The target was a YdhG-like domain-containing protein from Alphaproteobacteria, possibly a single domain of it.

Target sequence: MADLPTETLAVVQELSALIRAAHPGLVEGIKWNAPSFALDGTDLVTLGLQRDGTARLVLHRGAKAKDNSDFRFDDPDGLADWPAPDRGVVVIKNSTEMAAKAEPLVAMVRRWVGA

Starting minibinder sequence: SYFEKYVSKLLAAIFKAKANKSVSKYEKEMKKDFDKALKHITSKKEKNLLRRILTRFEKLYKNKDPKLAKVIAKFLKKLKKHN

Computed backbone of the complex, before any changes:
């Protein structure tokens, strides 16, 4: 994190604050060498980088696989790519994109963490 | 909750000011959203969360966008007086 490009570091820090605003009970830690946010002991949101050094935000349900046959989560704004029904990946390319996506992203994270 | 709504709107306005490098253009919007978030605080836990968020952003921007950090500092002052 300390060696990130200045704009990417700012975006990651902005994402951390945004996630914290979504639910006051989230606890920030480091999992998988990245900031991870847990509720009641389960990691639900993890930050990281794309290969090109841009920020990514991962919605997930922890390390252990869960039965997701009935799991449904709406992404009406198309903010994330969904490799699984319970695993969504949001990429934030730069500060302009952060500003443009902030409001719906906060709403999405709130819904994800059970607000 | 309306508190969470206006915190989200405040964050969006802060990010717009930072991305456009124009604090003056967005200061009225930021103040409106902050005042509405403040109005809808219903617990000490919410007050403390807003204080922690704003403290993080003041620190983040202190050297890179001091005008934005100064606006956030004004919000922190107003929040401290809210009882």

All structures and outcomes described here came from computational prediction, and none was measured.

The E4L+F15L variant was predicted to bind the target better than the starting design and became the working design. In the binder's first helix, Glu4 had formed a salt bridge with target Arg110, whereas Leu4 rested against target Pro24. Leu15 kept the contacts of Phe15 with target Glu14, Met98 and Ala99 but exchanged Ala102 for Leu18. Binder Leu11, Ala12 and Leu49 also gained packing, while binder Arg56 lost some. The smaller leucine may have let the helix settle against this largely nonpolar patch, although neither mutation could be credited separately.

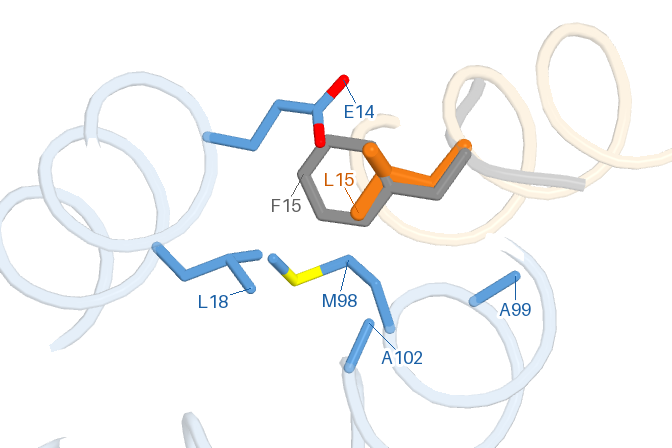
F15L beside target Glu14, Leu18, Met98, Ala99 and Ala102, with the old side chain in gray, the new one in orange and target residues in blue. Throughout, dashed lines are the polar contacts of just the one model drawn; the discussion ignores those that don't recur across predictions.

R52S was a probable improvement in modelled binding and was carried forward. Arg52, in the binder's third helix, had placed a positive charge close to target Arg20. Serine formed a hydrogen bond with that same arginine, so the gain plausibly came from replacing a repulsion with a favorable polar contact.

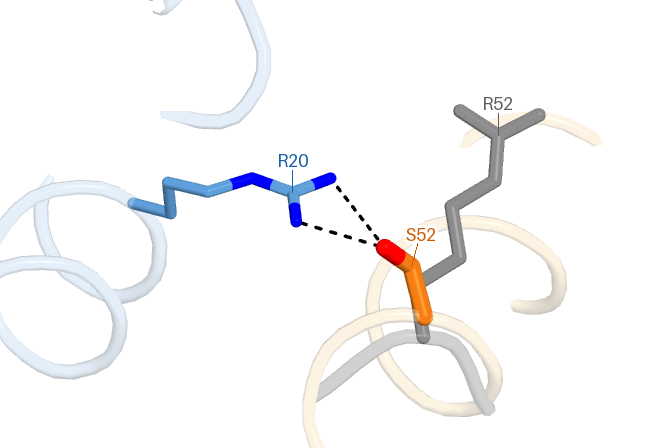
R52S beside target Arg20.

In the L15Y+Y61K variant, predicted recognition of the target was far poorer than in the working design. No reliable binding arrangement emerged. Binder Leu15 had been nestled among target Glu14, Leu18, Met98 and Ala99, and binder Tyr61 had hydrogen-bonded to Glu14. A bulky ring bearing a hydroxyl may have suited the first site poorly, but the loss of Tyr61 could also have contributed.

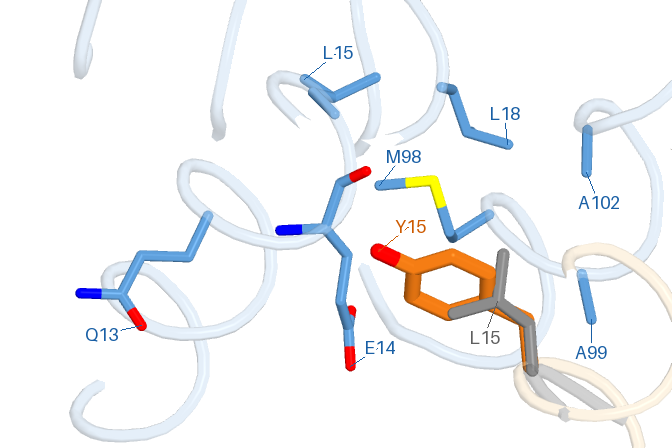
L15Y overlaid on the working design's pose, near target Glu14, Leu18, Met98 and Ala99.

Following L15K+K45R, the binder was expected to bind far less tightly, and its placement on the target became uncertain. Binder Lys45 had made no lasting target contact, and arginine preserved its charge. The likelier cause was therefore Lys15, which would have brought a charge into the mostly hydrophobic site that leucine had filled.

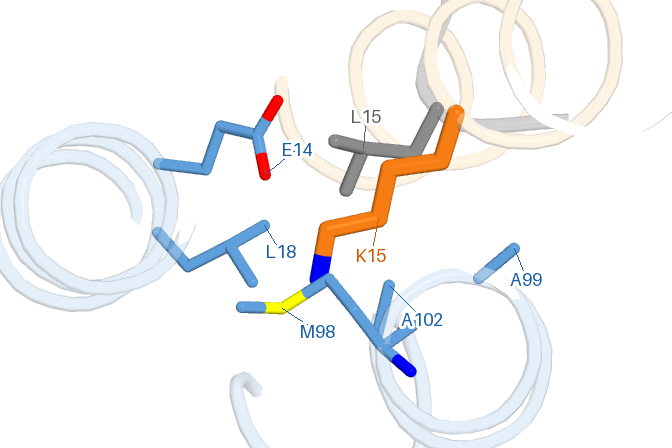
L15K overlaid on the working design's pose, near target Glu14, Leu18, Met98 and Ala99.

The I53V+L60H variant was predicted to bind much worse and was dropped. Binder Val53 still touched target Ala21, as isoleucine had. His60 retained the contacts of Leu60 with target Ala10 and Gln13 and added a hydrogen bond to Gln13, but no longer reached Glu14. Binder Lys18 also lost its salt bridge to Glu14. The new hydrogen bond apparently could not make up for reduced nonpolar packing at one or both mutated sites.

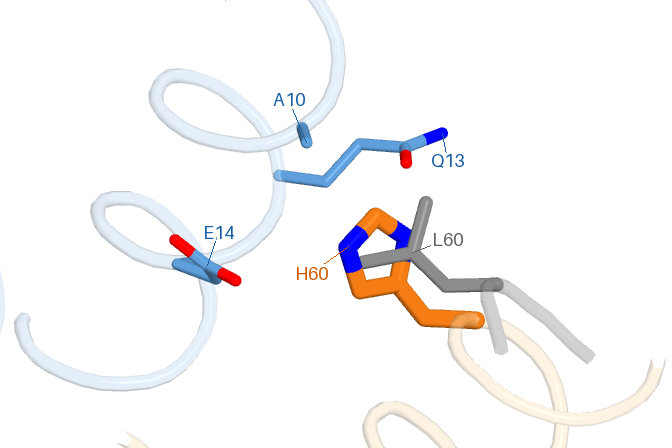
L60H beside target Ala10, Gln13 and Glu14.

S52R+R56S amounted to a large probable impairment of binding. Restoring arginine at binder position 52 removed the hydrogen bond to target Arg20 and supplied no stable contact in its place. Binder Arg56 had sat near the like-charged Arg20 while forming a salt bridge with target Glu28, and Ser56 only grazed Arg20. Undoing the earlier gain at position 52 presumably explained part of the decline, leaving the effect of Ser56 unresolved.

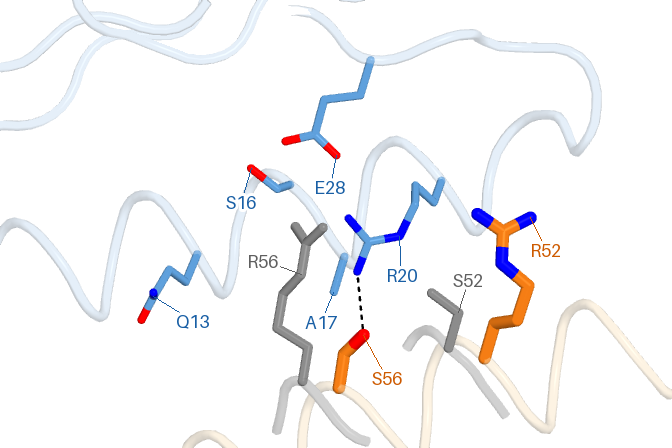
S52R+R56S near target Gln13, Ala17, Arg20 and Glu28.

In the K5L+K16A variant, computed recognition fell far below that of the working design, and no dependable pose was found. Both lysines lay at the margin of the interface on the binder's first helix, with Lys5 brushing target Arg110 and Lys16 brushing target Ala99. Such slight contacts did not explain so large a loss.

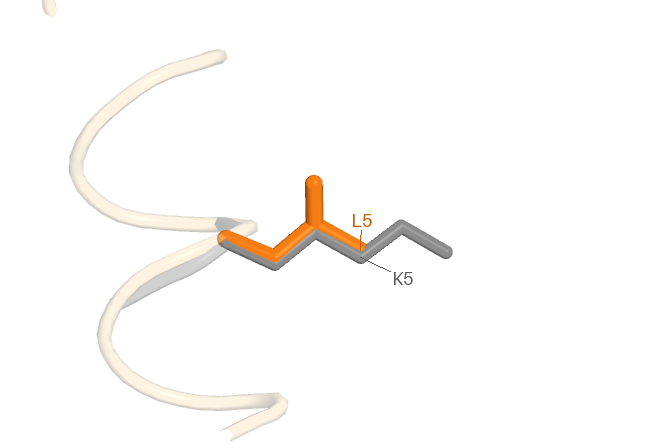
K5L overlaid on the working design's pose, with no target residue close enough to be drawn.

With K18M+F57Y, the binder was expected to hold the target far less tightly. The complex could not be modelled with confidence. Binder Lys18 had formed a salt bridge with target Glu14 and leaned on Ser95, while binder Phe57 had packed against target Glu14 and Ala17. Methionine could not supply the charge, and tyrosine added a hydroxyl to a ring already in contact with the target. Either change might have disrupted the region around Glu14.

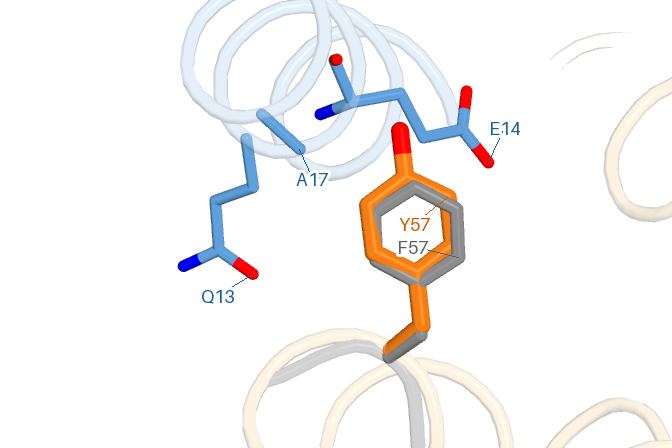
F57Y overlaid on the working design's pose, near target Gln13, Glu14 and Ala17.

The R56Y variant was a much weaker predicted binder and was discarded. Tyr56 gave up the arginine's salt bridge with target Glu28, instead packing on target Gln13 and Ala17 and hydrogen-bonding to the Gln13 backbone. Binder Lys18 gained a hydrogen bond to target Ser95, but binder Ser52 lost its bond to Arg20, and binder Ala12 and Leu60 lost contact with Glu103 and Ala10, respectively. The large ring seemed to make its own contacts at the expense of the wider fit.

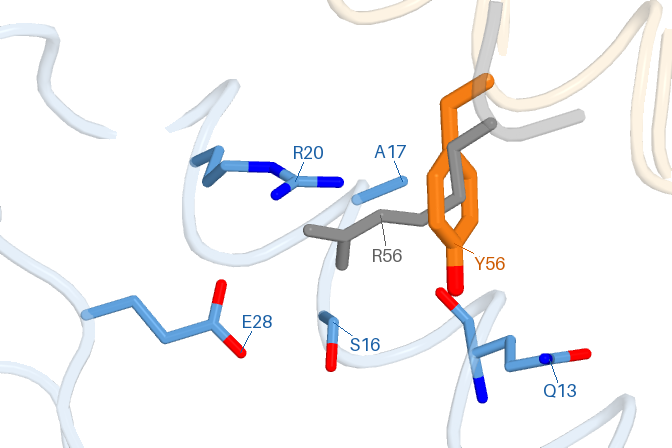
R56Y near target Gln13, Ala17, Arg20 and Glu28.

For L49M+L60R, the prediction was a severe impairment of binding, with no trustworthy pose. Both leucines belonged to the binder's third helix, where Leu49 had lain against target Arg20 and Pro24, and Leu60 against target Ala10, Gln13 and Glu14. Methionine was the more conservative replacement, which cast suspicion on the long, charged Arg60 despite the acidic Glu14 nearby. The pairing left this inference unconfirmed.

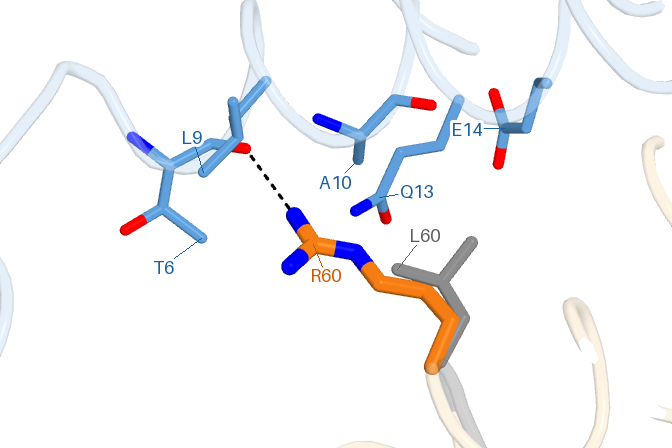
L60R near target Ala10, Gln13 and Glu14.

In the L49Q+R56T variant, predicted recognition improved, and this candidate became the working design. Gln49 kept the leucine's contact with target Pro24 and added hydrogen bonding to the backbone of target Arg20 and Ala21, near the end of their helix. Thr56 surrendered the salt bridge with target Glu28 but hydrogen-bonded to Arg20, where arginine had presented a like charge. On the first helix, binder Leu4 gained packing against target Val106 and Arg110, and binder Ser8 against Glu103. Neutral polar groups appeared to suit the surroundings of Arg20, though the share of each mutation was unknown.

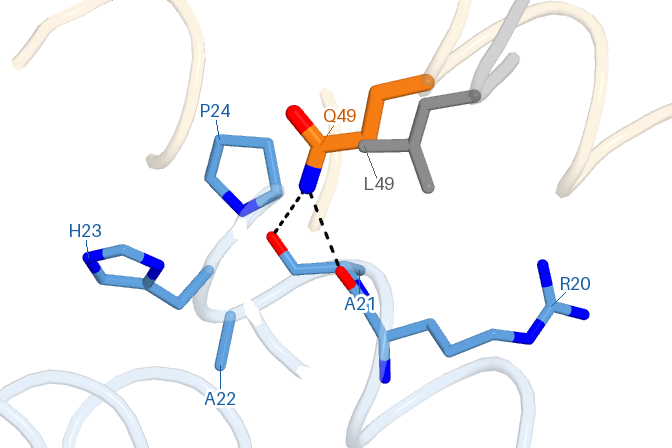
L49Q near target Arg20, Ala21 and Pro24.

Following L15F+L60I, the binder was expected to bind less tightly than the working design. Phe15 again touched target Ala102 in place of Leu18, as in the starting design. Ile60 retained only target Gln13, losing Ala10 and Glu14. Binder Ser52 also lost its hydrogen bond to target Arg20, and binder Lys9 its packing on Glu103. Both replacements were hydrophobic, which suggested that shape mattered at one or both sites.

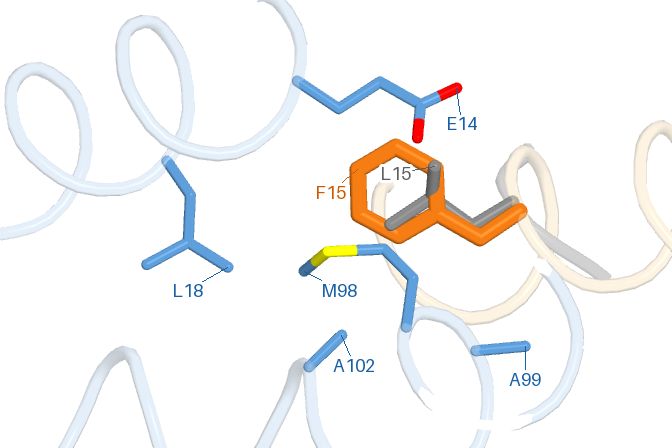
L15F beside target Glu14, Leu18, Met98, Ala99 and Ala102.

The L11D variant was predicted to bind far worse and yielded no credible complex. Binder Leu11, in the first helix, had packed against target Leu18. Aspartate removed that hydrophobic contact and would have been costly to bury without a charged partner. Because the mutation was made alone, it pointed clearly to a need for a nonpolar side chain here.

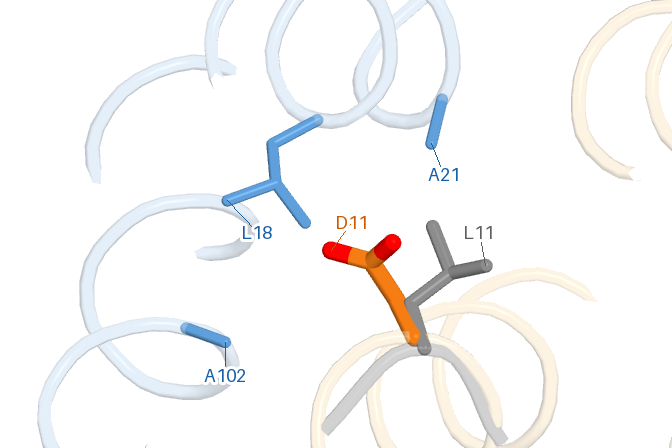
L11D overlaid on the working design's pose, near target Leu18, Ala21 and Ala102.

L60V made little difference to predicted binding and was not adopted. The shorter Val60 still contacted target Ala10 and Gln13. It no longer reached Glu14, but neighboring binder Tyr61 now packed against that residue, perhaps compensating. Binder Lys9 lost its packing on target Glu103 without evident cost. The contact between position 60 and Glu14 thus appeared dispensable.

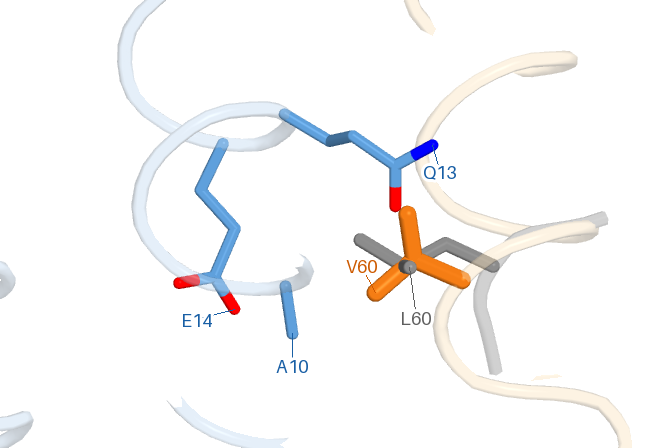
L60V beside target Ala10, Gln13 and Glu14.

In the A12P variant, modelled recognition was far poorer than in the working design. Pro12 kept the alanine's contact with target Glu103 and added Ala102. Earlier in the same helix, however, binder Leu4 came away from target Val106 and Arg110, and binder Ser8 from Glu103. Proline lacks the backbone amide hydrogen needed for regular helical bonding, so it probably distorted the helix that presented these residues.

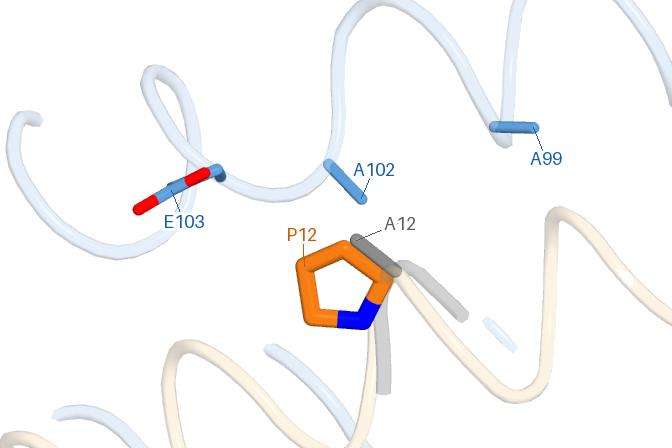
A12P near target Ala99, Ala102 and Glu103.

After K45Q+L60V, the binder was expected to bind about as tightly as the working design, which was retained. Gln45 reached target Pro24, whereas lysine had had no consistent partner. Val60 again kept target Ala10 and Gln13 while binder Tyr61 took up packing on Glu14, and binder Thr56 also touched Gln13. Since L60V alone had been neutral, the added contact at Pro24 seemed to contribute little.

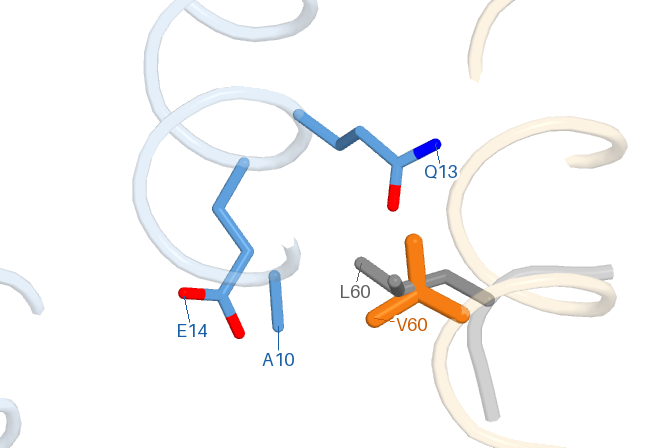
L60V, in the K45Q+L60V candidate, beside target Ala10, Gln13 and Glu14.

The L4D variant was a weaker predicted binder and was set aside. Asp4 stayed against target Arg110 and formed a salt bridge with it, but lost the leucine's contact with Val106. Binder Ser8 and Lys9 also stopped packing against target Glu103. An ion pair near the end of the helix, probably exposed to water, appeared to be worth less than the nonpolar packing it replaced. This agreed with the earlier gain from the candidate in which leucine had replaced Glu4.

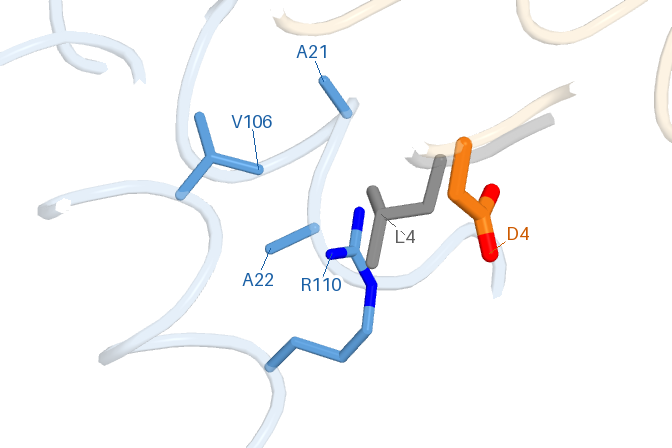
L4D near target Val106 and Arg110.

L15Y+K18R registered as a large probable impairment of binding, and no convincing pose was obtained. Arginine could in principle have preserved the salt bridge between binder Lys18 and target Glu14. Tyrosine replaced binder Leu15 at the site bounded by target Glu14, Leu18, Met98 and Ala99. Its recurrence in a candidate without a reliable pose made Tyr15 the likelier cause, although it had not been tested alone.

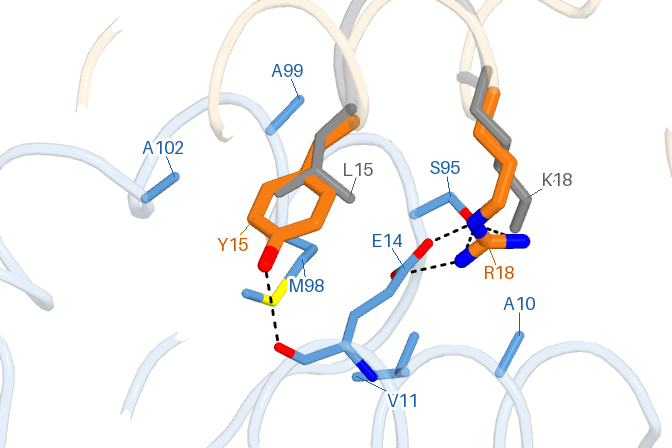
L15Y+K18R overlaid on the working design's pose, near target Glu14, Ser95, Met98 and Ala99.

In the S22D+K45Q variant, predicted recognition roughly equalled that of the working design, and neither mutation was kept. Binder position 22, in a loop, made no persistent target contact as either serine or aspartate. Gln45 once more touched target Pro24 without apparent benefit, consistent with both positions lying outside the core of the interface.

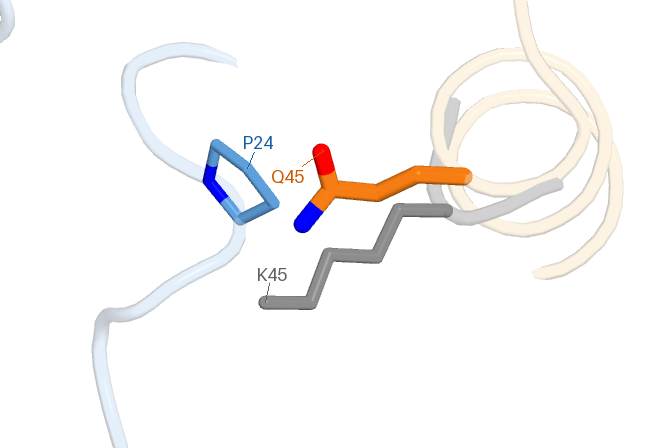
K45Q beside target Pro24.

The best design overall was the one established by the L49Q+R56T candidate. It carried E4L+F15L+L49Q+R52S+R56T, had a confidently modelled interface and was predicted to bind far better than the starting design.

Final sequence: SYFLKYVSKLLAAILKAKANKSVSKYEKEMKKDFDKALKHITSKKEKNQLRSILTTFEKLYKNKDPKLAKVIAKFLKKLKKHN

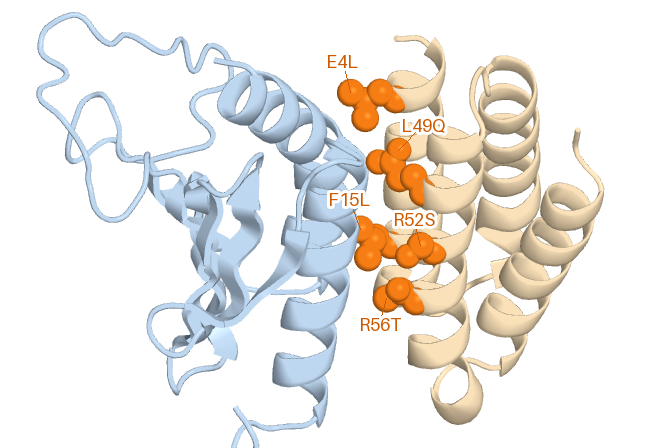
The whole final complex, with the target in pale blue, the binder in pale orange and the side chains that differ from the start as orange spheres.

Taken together, the predictions favored a binder that engaged this target through its first and third helices. On the first, they favored aliphatic side chains, with Leu4 against target Val106 and Arg110, Leu11 against target Leu18, and Leu15 among target Glu14, Leu18, Met98 and Ala99. Aspartate at position 4 or 11 and proline at position 12 were each unfavorable alone. Aromatic residues or lysine at position 15 also fared worse, though always alongside another mutation.

On the third helix, the predictions favored neutral polar residues around target Arg20, with Gln49 bonding to the target backbone and Ser52 and Thr56 to the arginine itself. They disfavored a positive charge at position 52 and a bulky tyrosine at position 56. Position 60 accepted leucine or valine against target Ala10 and Gln13, whereas paired mutations introducing isoleucine, histidine or arginine there did worse.

Binder Lys18, Phe57 and Tyr61 surrounded target Glu14 with a salt bridge, packing and a hydrogen bond, and binder Ile53 covered target Ala21. Every candidate that altered one of these was predicted to bind far worse, as was the one that removed Lys5 and Lys16, which argued for keeping them even though none was tested singly. Positions 22 and 45 appeared to offer little. In general, the predictions favored a new hydrogen bond or salt bridge only when the surrounding packing was preserved.